Engineer: The target is the toxin CcdB from Xanthomonadaceae, and the site is a patch of loops, strands and a little helix. Our binder is a nanobody.

Target: MSQFCVYANADPASRRAVPCWLNVQSDLIDTVESRVVVPLLPPEQAGPLLTRLMPALPVAGETMVMDTAQITSVPMQMLGPQVANLSSERLLIIEALDFLTHGI

Starting nanobody: EVQLVESGGGLVQPGGSLTLSCAASGSNVNLYYMAWYRQAPGKKRELVAGIATDGSINYMDSVKGRFTISRDNAKNSVYLQMNSLRAEDTAVYYCAAYDFRYSGDIYWGQGTLVTVSS

Co-folded model of the target and the binder:
């Protein structure tokens, strides 16, 4: 599992609401059985948006919204196959995380 | 709901070429993120190439320039043209259809074996 890669949600029960997970955990940090992830949502499911906190990201040709405030840790088995690599979008992702944690 | 059947795998010499085909039924391939994955013995299944509903294409770095994914909506099929094959390309190749925008479901084919050996 690599940082800034997107993985399908392996849980059938939540997959409609959260189709995929964005891995935000550094490759230098190995928590073995889990990863720190942010849900990616279809735009029509996102609530009122703060642009800096909830950026729109291009995920395999689809626009998805990074639901940064719902950052969580998931077991490795919740991460299905990789569907995208968003390393080229890392500035937007990092800015959203910094905004969440520092307000700036 | 979509069903996927892969074909075109086989034994090929290093430097050779193969074309894999993925025929879909039950739904149209243009409604899904379509992808080829591969799994070598003892390794995790990895994304090889994908083609999105809007036609955007991505490849893993090690196959870029050697493999080409394409979609033919009229034949309801997806293809993987594999050129300049190497021993490390030996794997079972799987076609996948991902509806991550609506249902979040992933549909898999049965897989087709590609062996690159002298």
């Amino acid at each position: 599992m690599s940082q800034f890669c997107v993985y399908a949600n392996a849980d059938p029960a939540s997959r409609r609401a959260v189709p995929c997970w964005l891995n935000v955990q550094s490759d230098l940090i190995d928590t073995v059985e889990s990863r720190v992830v942010v849900p990616l949502l279809p735009p029509e499911q996102a609530g009122p948006l703060l642009t800096r906190l909830m950026p729109a990201l291009p995920v395999a040709g689809e626009t998805m919204v990074m639901d940064t405030a719902q950052i969580t840790s998931v077991p490795m088995q919740m991460l299905g196959p990789q569907v995208a690599n968003l390393s080229s979008e890392r500035l937007l992702i990092i800015e959203a995380l910094d905004f969440l944690t520092h307000g700036i | 709901e979509v069903q996927l059947v892969e074909s075109g795998g086989g034994l090929v010499q290093p430097g050779g070429s193969l074309t894999l085909s993925c025929a879909a039924s039950g739904s149209n391939v243009n409604l899904y993120y379509m992808a080829w994955y591969r799994q070598a013995p003892g390794k995790k299944r990895e994304l090889v190439a994908g083609i999105a509903t809007d036609g955007s294409i991505n490849y893993m770095d090690s196959v870029k320039g050697r493999f080409t994914i394409s979609r033919d909506n009229a034949k309801n099929s997806v293809y993987l043209q594999m050129n300049s094959l190497r021993a490390e390309d030996t794997a079972v190749y799987y076609c996948a259809a991902y509806d991550f925008r609506y249902s979040g479901d992933i549909y898999w084919g049965q897989g087709t074996l590609v062996t690159v050996s002298s």

Analyst: All structures and binding effects here are predicted; none are measured. Numbering is sequential along each chain, with no antibody scheme. The target offers nonpolar surface at Ala8, Met64, Pro81 and Val83, and charges at Arg15, Arg16, Glu44 and Glu62. Each trial swaps binder residues in the baseline, the best design so far.

Engineer: If the N28I+Y33A+Y102P variant were made, would it lose grip on the target?

Analyst: Yes, its predicted grip loosens. In CDR1, Tyr33 rests against target Ala60 and hydrogen-bonds to Val83's backbone, whereas binder Asn28 and Tyr102 make little or no contact. Losing that ring and hydroxyl is a plausible cause, but the variant has no reliable pose to inspect.

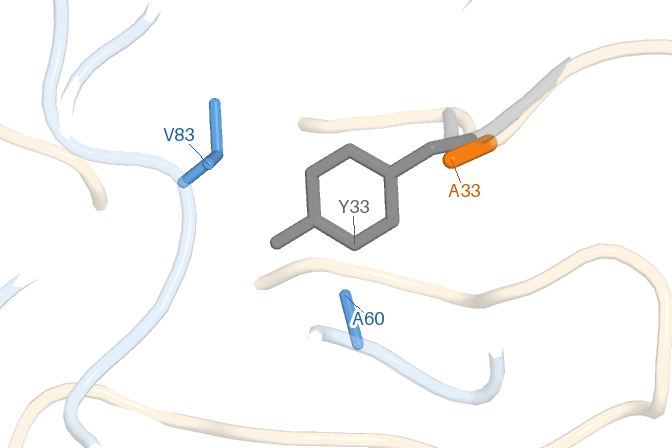
Y33A is overlaid on the earlier pose, with the old side chain gray, the new one orange, and target Ala60 and Val83 blue. Dashes in these pictures mark polar contacts in a single prediction; the text counts only contacts that most of the models share.

Engineer: Quick sanity check on S103D+G104P: gain, loss, or wash?

Analyst: A predicted wash. Both original CDR3 residues only graze the target. Pro104 settles against target Arg15 and Arg16, while Asp103 finds no lasting partner despite those positive charges. The baseline stays.

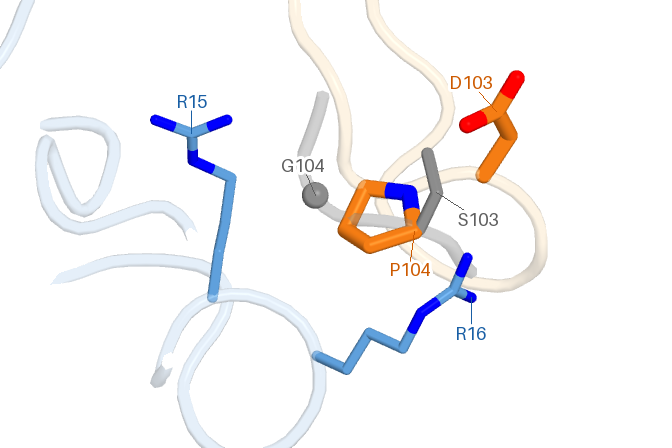
S103D+G104P is shown with target Arg15 and Arg16.

Engineer: Which direction does binding move with A52S+Y102R+D105L?

Analyst: Sharply downward in the prediction, with no dependable pose. Ala52 in CDR2 lies against target Gly61, and binder Asp105 forms a salt bridge with target Arg15. Leucine cannot keep that bridge, and Arg102 might repel target Arg16.

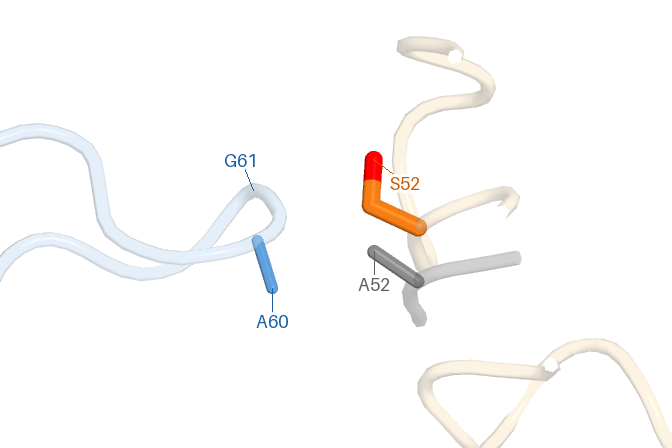
A52S is shown with target Ala60 and Gly61.

Engineer: Is T53H+I106E harmful or helpful to the complex?

Analyst: Helpful, as modelled, so this becomes the baseline. His53 keeps threonine's hydrogen bond to target Glu62. Glu106 trades isoleucine's packing on target Ala8 and Pro81 for packing and a salt bridge with Arg15. That charge pairing may help, although binder Asp105 loses its own Arg15 bridge, Arg101 its bridge to target Glu44, and Tyr98 its bond to target Pro19's backbone.

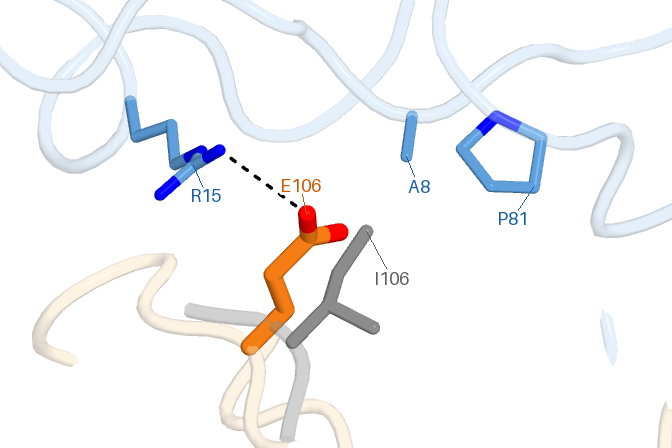
I106E is shown with target Ala8, Arg15 and Pro81.

Engineer: Would H53K+S103E+E106D be a step backward?

Analyst: Yes, predicted binding worsens greatly. Lysine may not reproduce His53's bond to target Glu62, and aspartate, one carbon shorter than glutamate, may reach target Arg15 poorly. With the pose uncertain, both remain guesses.

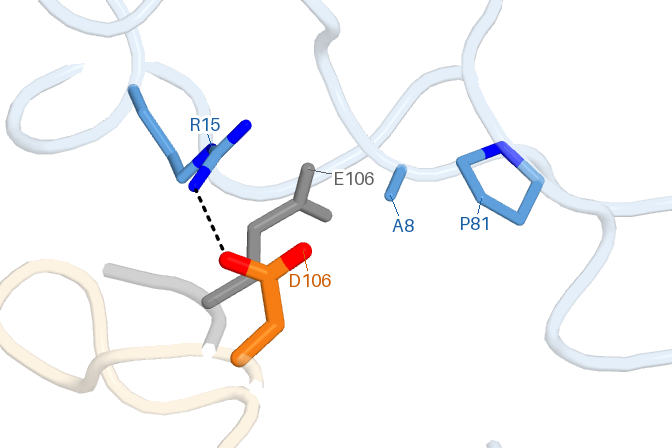
E106D is shown with target Ala8, Arg15 and Pro81.

Engineer: What is the expected binding outcome of F100L+E106V?

Analyst: Probably diminished binding. Phe100 in CDR3 nestles among target Cys20, Glu62, Met64 and Val83. Leucine offers less surface there, and Val106 cannot form a salt bridge with target Arg15. No trustworthy pose emerges, and either loss could matter.

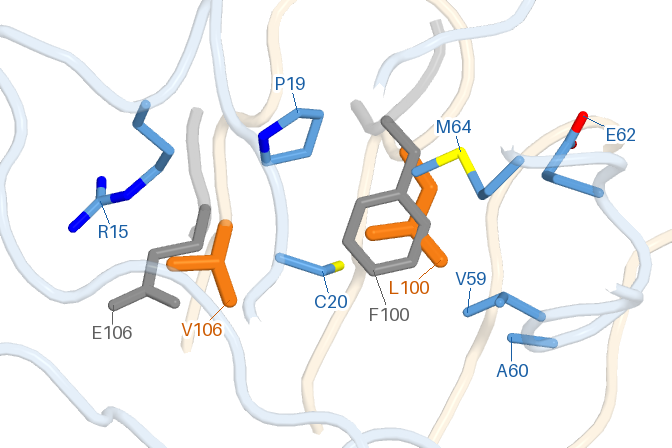
F100L+E106V is shown with target residues including Arg15, Cys20, Glu62 and Met64.

Engineer: Would a D54N+F100V variant lose its grip?

Analyst: Yes, its modelled grip loosens greatly, and its placement is unclear. Binder Asp54 only brushes target Gly61, so suspicion falls more on valine being too small to fill Phe100's space.

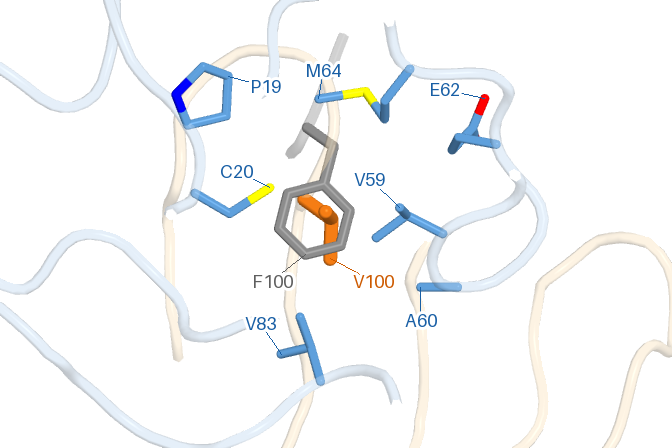
F100V is shown with target residues including Cys20, Glu62, Met64 and Val83.

Engineer: S56D+Y98R: gain, loss, or wash?

Analyst: A large predicted loss, without a settled pose. Binder Ser56 is peripheral, but Tyr98 in CDR3 covers target Ala8 and Val83. A charged arginine probably suits that nonpolar surface poorly.

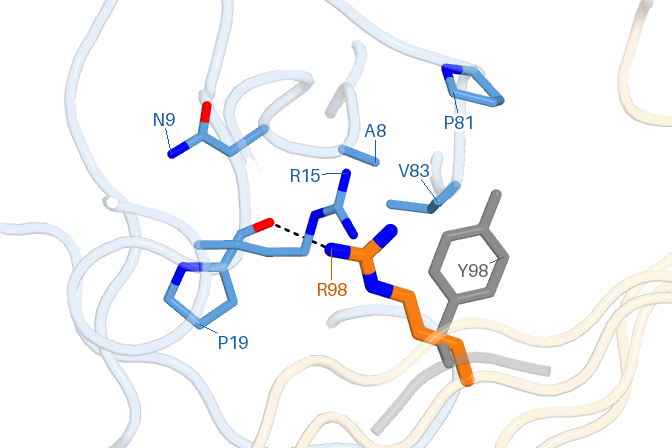
Y98R is shown with target residues including Ala8, Arg15 and Val83.

Engineer: Which way does binding move with F100Y+Y102F+G104L?

Analyst: Steeply downward, by prediction. Tyr100 adds a hydroxyl in largely nonpolar surroundings, and Leu104 puts bulk where a flexible glycine skims target Arg15. Either might disturb CDR3, though no firm pose shows how.

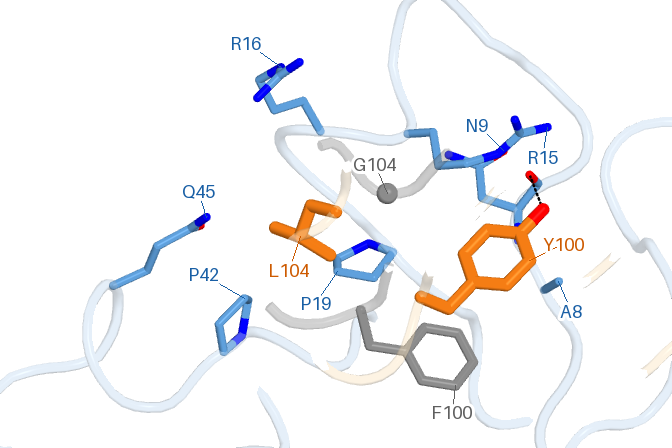
F100Y+G104L is shown with target residues including Arg15, Arg16 and Pro19.

Engineer: Does Y33F+R101Y+E106V harm or help the complex?

Analyst: It is predicted to harm it. Phe33 lacks the hydroxyl that bonds to target Val83's backbone, Val106 lacks the charge for target Arg15, and Tyr101 replaces an arginine lying against target Glu62. The pose is unresolved, and the effects cannot be separated.

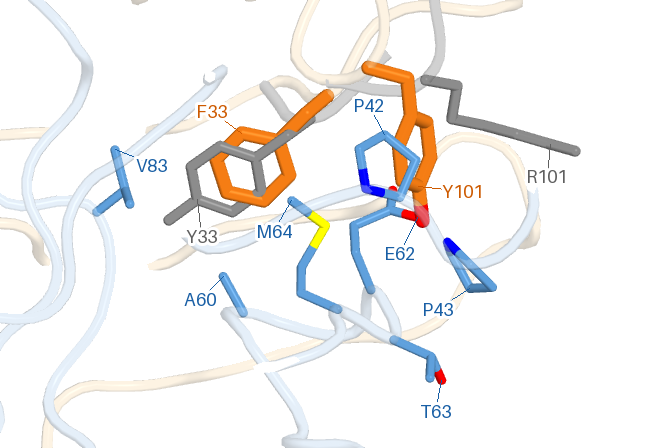
Y33F+R101Y is shown with target residues including Ala60, Glu62 and Val83.

Engineer: Would D54N+Y98R+G104N set this binder back?

Analyst: Yes, computed binding is far worse, with no convincing pose. Binder Asp54 and Gly104 hardly meet the target. Replacing Tyr98 again removes the ring from target Ala8 and Val83, which strengthens the suspicion without isolating it.

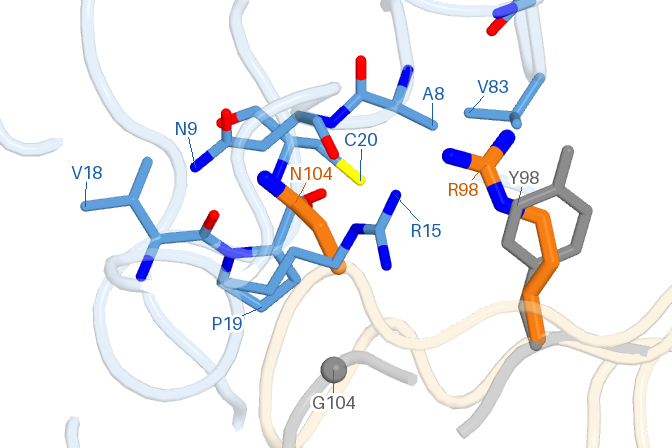
Y98R+G104N is overlaid on the earlier pose near target Ala8, Arg15 and Val83.

Engineer: What outcome is expected from R101Y+Y102E+E106Y?

Analyst: Much improved predicted binding, making this the baseline. Tyr106 gives up the salt bridge but lies across target Ala8, Arg15 and Pro81 and hydrogen-bonds to Arg15, apparently combining isoleucine's packing with glutamate's polar reach. Tyr101 keeps contact with target Glu62, adding a hydrogen bond to it and packing against Pro43. Glu102 merely grazes target Arg16. Binder Tyr33, Ala52 and His53 also gain contacts with Glu62, so no single swap can claim the credit.

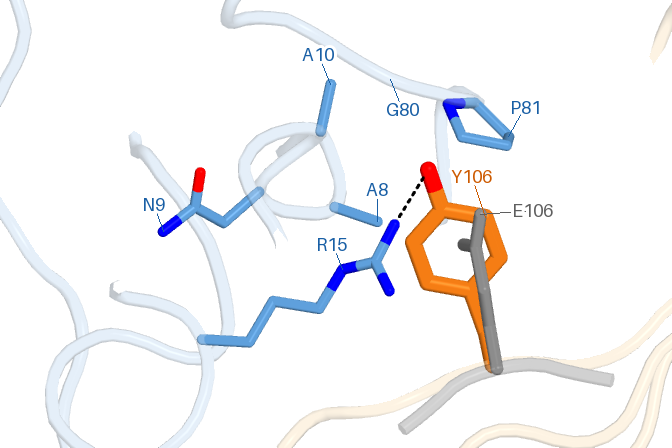
E106Y is shown with target residues including Ala8, Arg15 and Pro81.

Engineer: If Y33N+A52H+S56V were made, would its grip weaken?

Analyst: Yes, severely, according to the prediction. Asn33 is probably too short to span target Ala60, Glu62 and Val83 as tyrosine does, and His52 may crowd target Gly61 and Glu62, where alanine fits. There is no reliable pose to check.

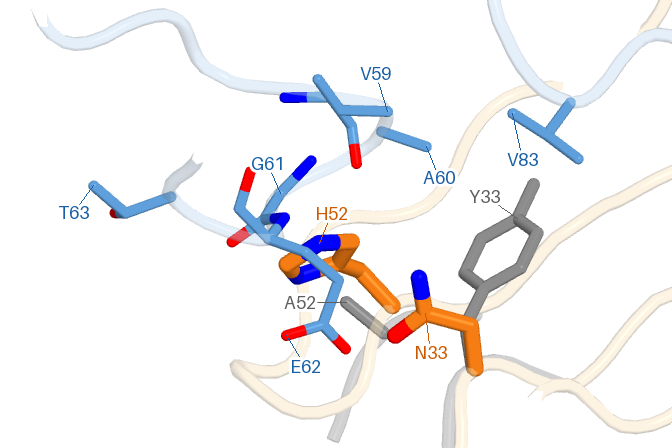
Y33N+A52H is overlaid on the earlier pose near target Ala60, Gly61, Glu62 and Val83.

Engineer: Quick check on H53T+I57L+Y101R: gain, loss, or wash?

Analyst: A large computed loss. Thr53 keeps a hydrogen bond to target Glu62 but loses histidine's packing and backbone bond there. Arg101 exchanges tyrosine's hydrogen bond and Pro43 contact for salt bridges with target Glu44 and Glu62. Position 57 has no steady contact either way. Binder Tyr33, Leu47 and Ala52 each lose some packing, perhaps outweighing new contacts from Tyr98 and Phe100.

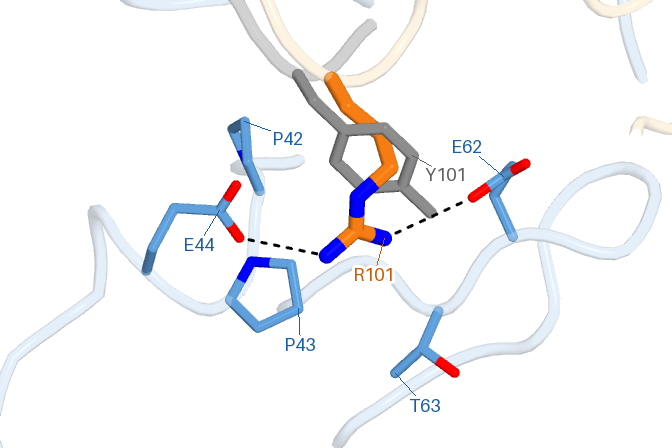
Y101R is shown with target residues including Pro43, Glu44 and Glu62.

Engineer: Where does binding go with F100Y+D105E?

Analyst: Far downward, as modelled, leaving the pose in doubt. In this baseline Asp105 again pairs with target Arg15, and the longer glutamate may misplace that charge. The extra hydroxyl at binder position 100 is also a suspect once more.

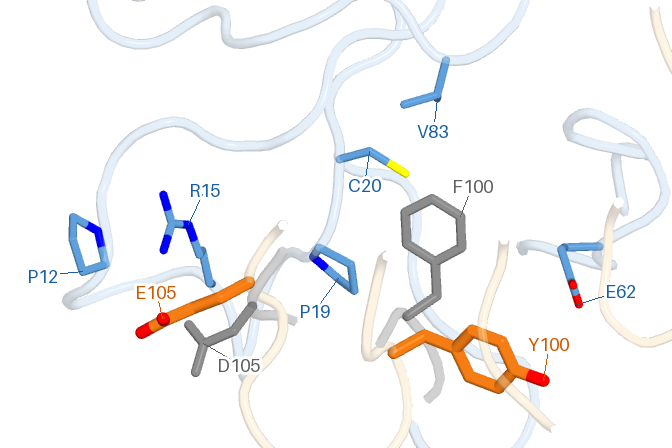
F100Y+D105E is overlaid on the earlier pose near target Arg15, Cys20, Glu62 and Val83.

Engineer: Is Y32N harmful or helpful?

Analyst: Very harmful in the prediction. Tyr32 in CDR1 only skims target Glu62, and asparagine actually gains a hydrogen bond to it. Yet binder Tyr33 and Ala52 lose their packing on Glu62, and His53 its backbone bond. The ring may therefore support neighbouring residues.

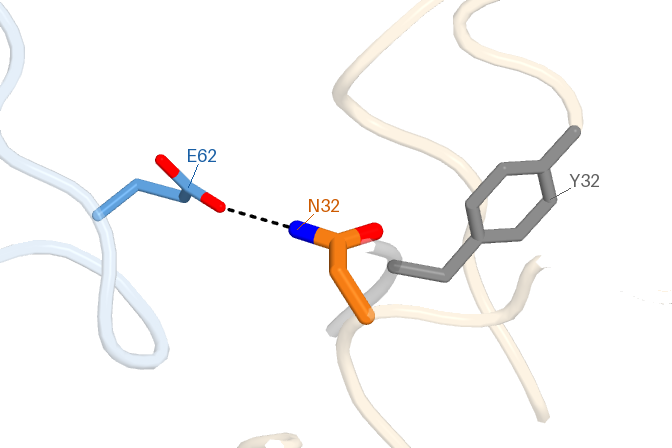
Y32N is shown with target Glu62.

Engineer: Would Y101R alone be a step backward?

Analyst: No, a predicted step forward, and the new baseline. Arginine gives up target Pro43 but turns the hydrogen bond with Glu62 into a salt bridge, plausibly a better match for that acid. Binder Phe100 gains target Ala60 and Met64, though Tyr33 and Ala52 lose packing. This suggests that H53T, I57L or both drove the earlier loss involving Y101R, and that Y102E, E106Y or both drove the large gain.

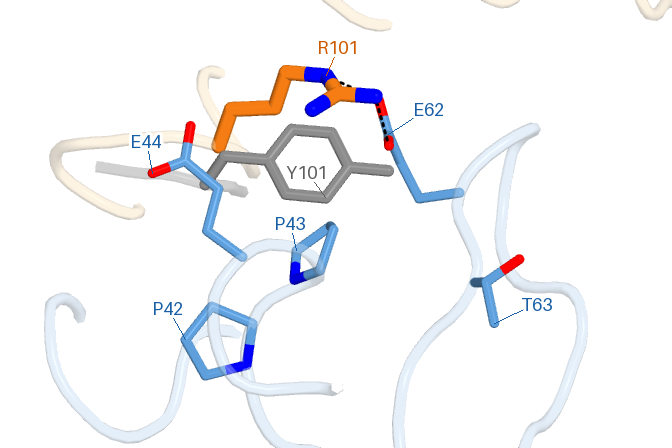
Y101R is shown with target residues including Pro43, Glu44 and Glu62.

Engineer: What is the expected outcome of R101P+D105N?

Analyst: Much weaker binding is expected. Pro101 touches target Glu62 and Met64, and Asn105 hydrogen-bonds to target Arg15, but both salt bridges vanish. Proline may also reshape CDR3: Phe100 shifts from target Val83 toward Pro19 and Val59, and Ser103 loses its backbone bond to target Arg16.

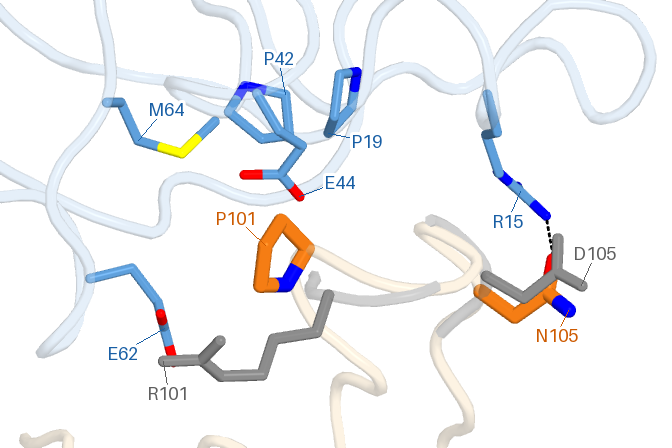
R101P+D105N is shown with target residues including Arg15, Glu62 and Met64.

Engineer: Which design is best overall?

Analyst: The one carrying T53H+Y102E+I106Y relative to the start. It is predicted to bind far better, with a confidently modelled interface.

Final nanobody: EVQLVESGGGLVQPGGSLTLSCAASGSNVNLYYMAWYRQAPGKKRELVAGIAHDGSINYMDSVKGRFTISRDNAKNSVYLQMNSLRAEDTAVYYCAAYDFRESGDYYWGQGTLVTVSS

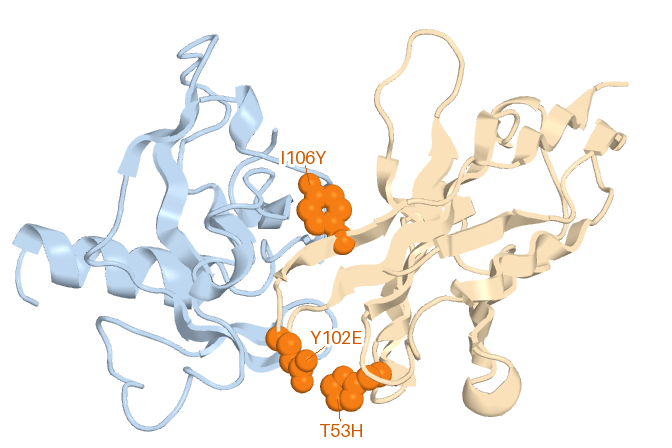
The final complex shows the target in pale blue, the binder in pale orange, and side chains that differ from the start as orange spheres.

Engineer: So what does this target want from a binder?

Analyst: The predictions favor aromatic rings over its nonpolar surface: Tyr98 on target Ala8 and Val83, Phe100 among Cys20, Met64 and Val83, and Tyr106 across Ala8, Arg15 and Pro81. Binder Tyr33 and Tyr37 hydrogen-bond to the target backbone at Val83 and Gln82. Tyr37 and its fellow framework residues Leu47 and Trp108 also pack around target Pro81 and Val83, though no trial varies them.

They also favor matched polar partners: Arg101 and His53 for target Glu62, and Asp105 for target Arg15. Binder Glu102 and Ser103 meet target Arg16 through backbone bonds, so their side-chain needs are less clear.

They disfavor shrinking or hydroxylating Phe100, charging position 98, trimming Tyr33, enlarging Ala52 and neutralizing the salt bridges, although that evidence comes from combined swaps. The cleanest warning is Y32N: a ring that scarcely meets the target can be worth more to predicted binding than a new hydrogen bond.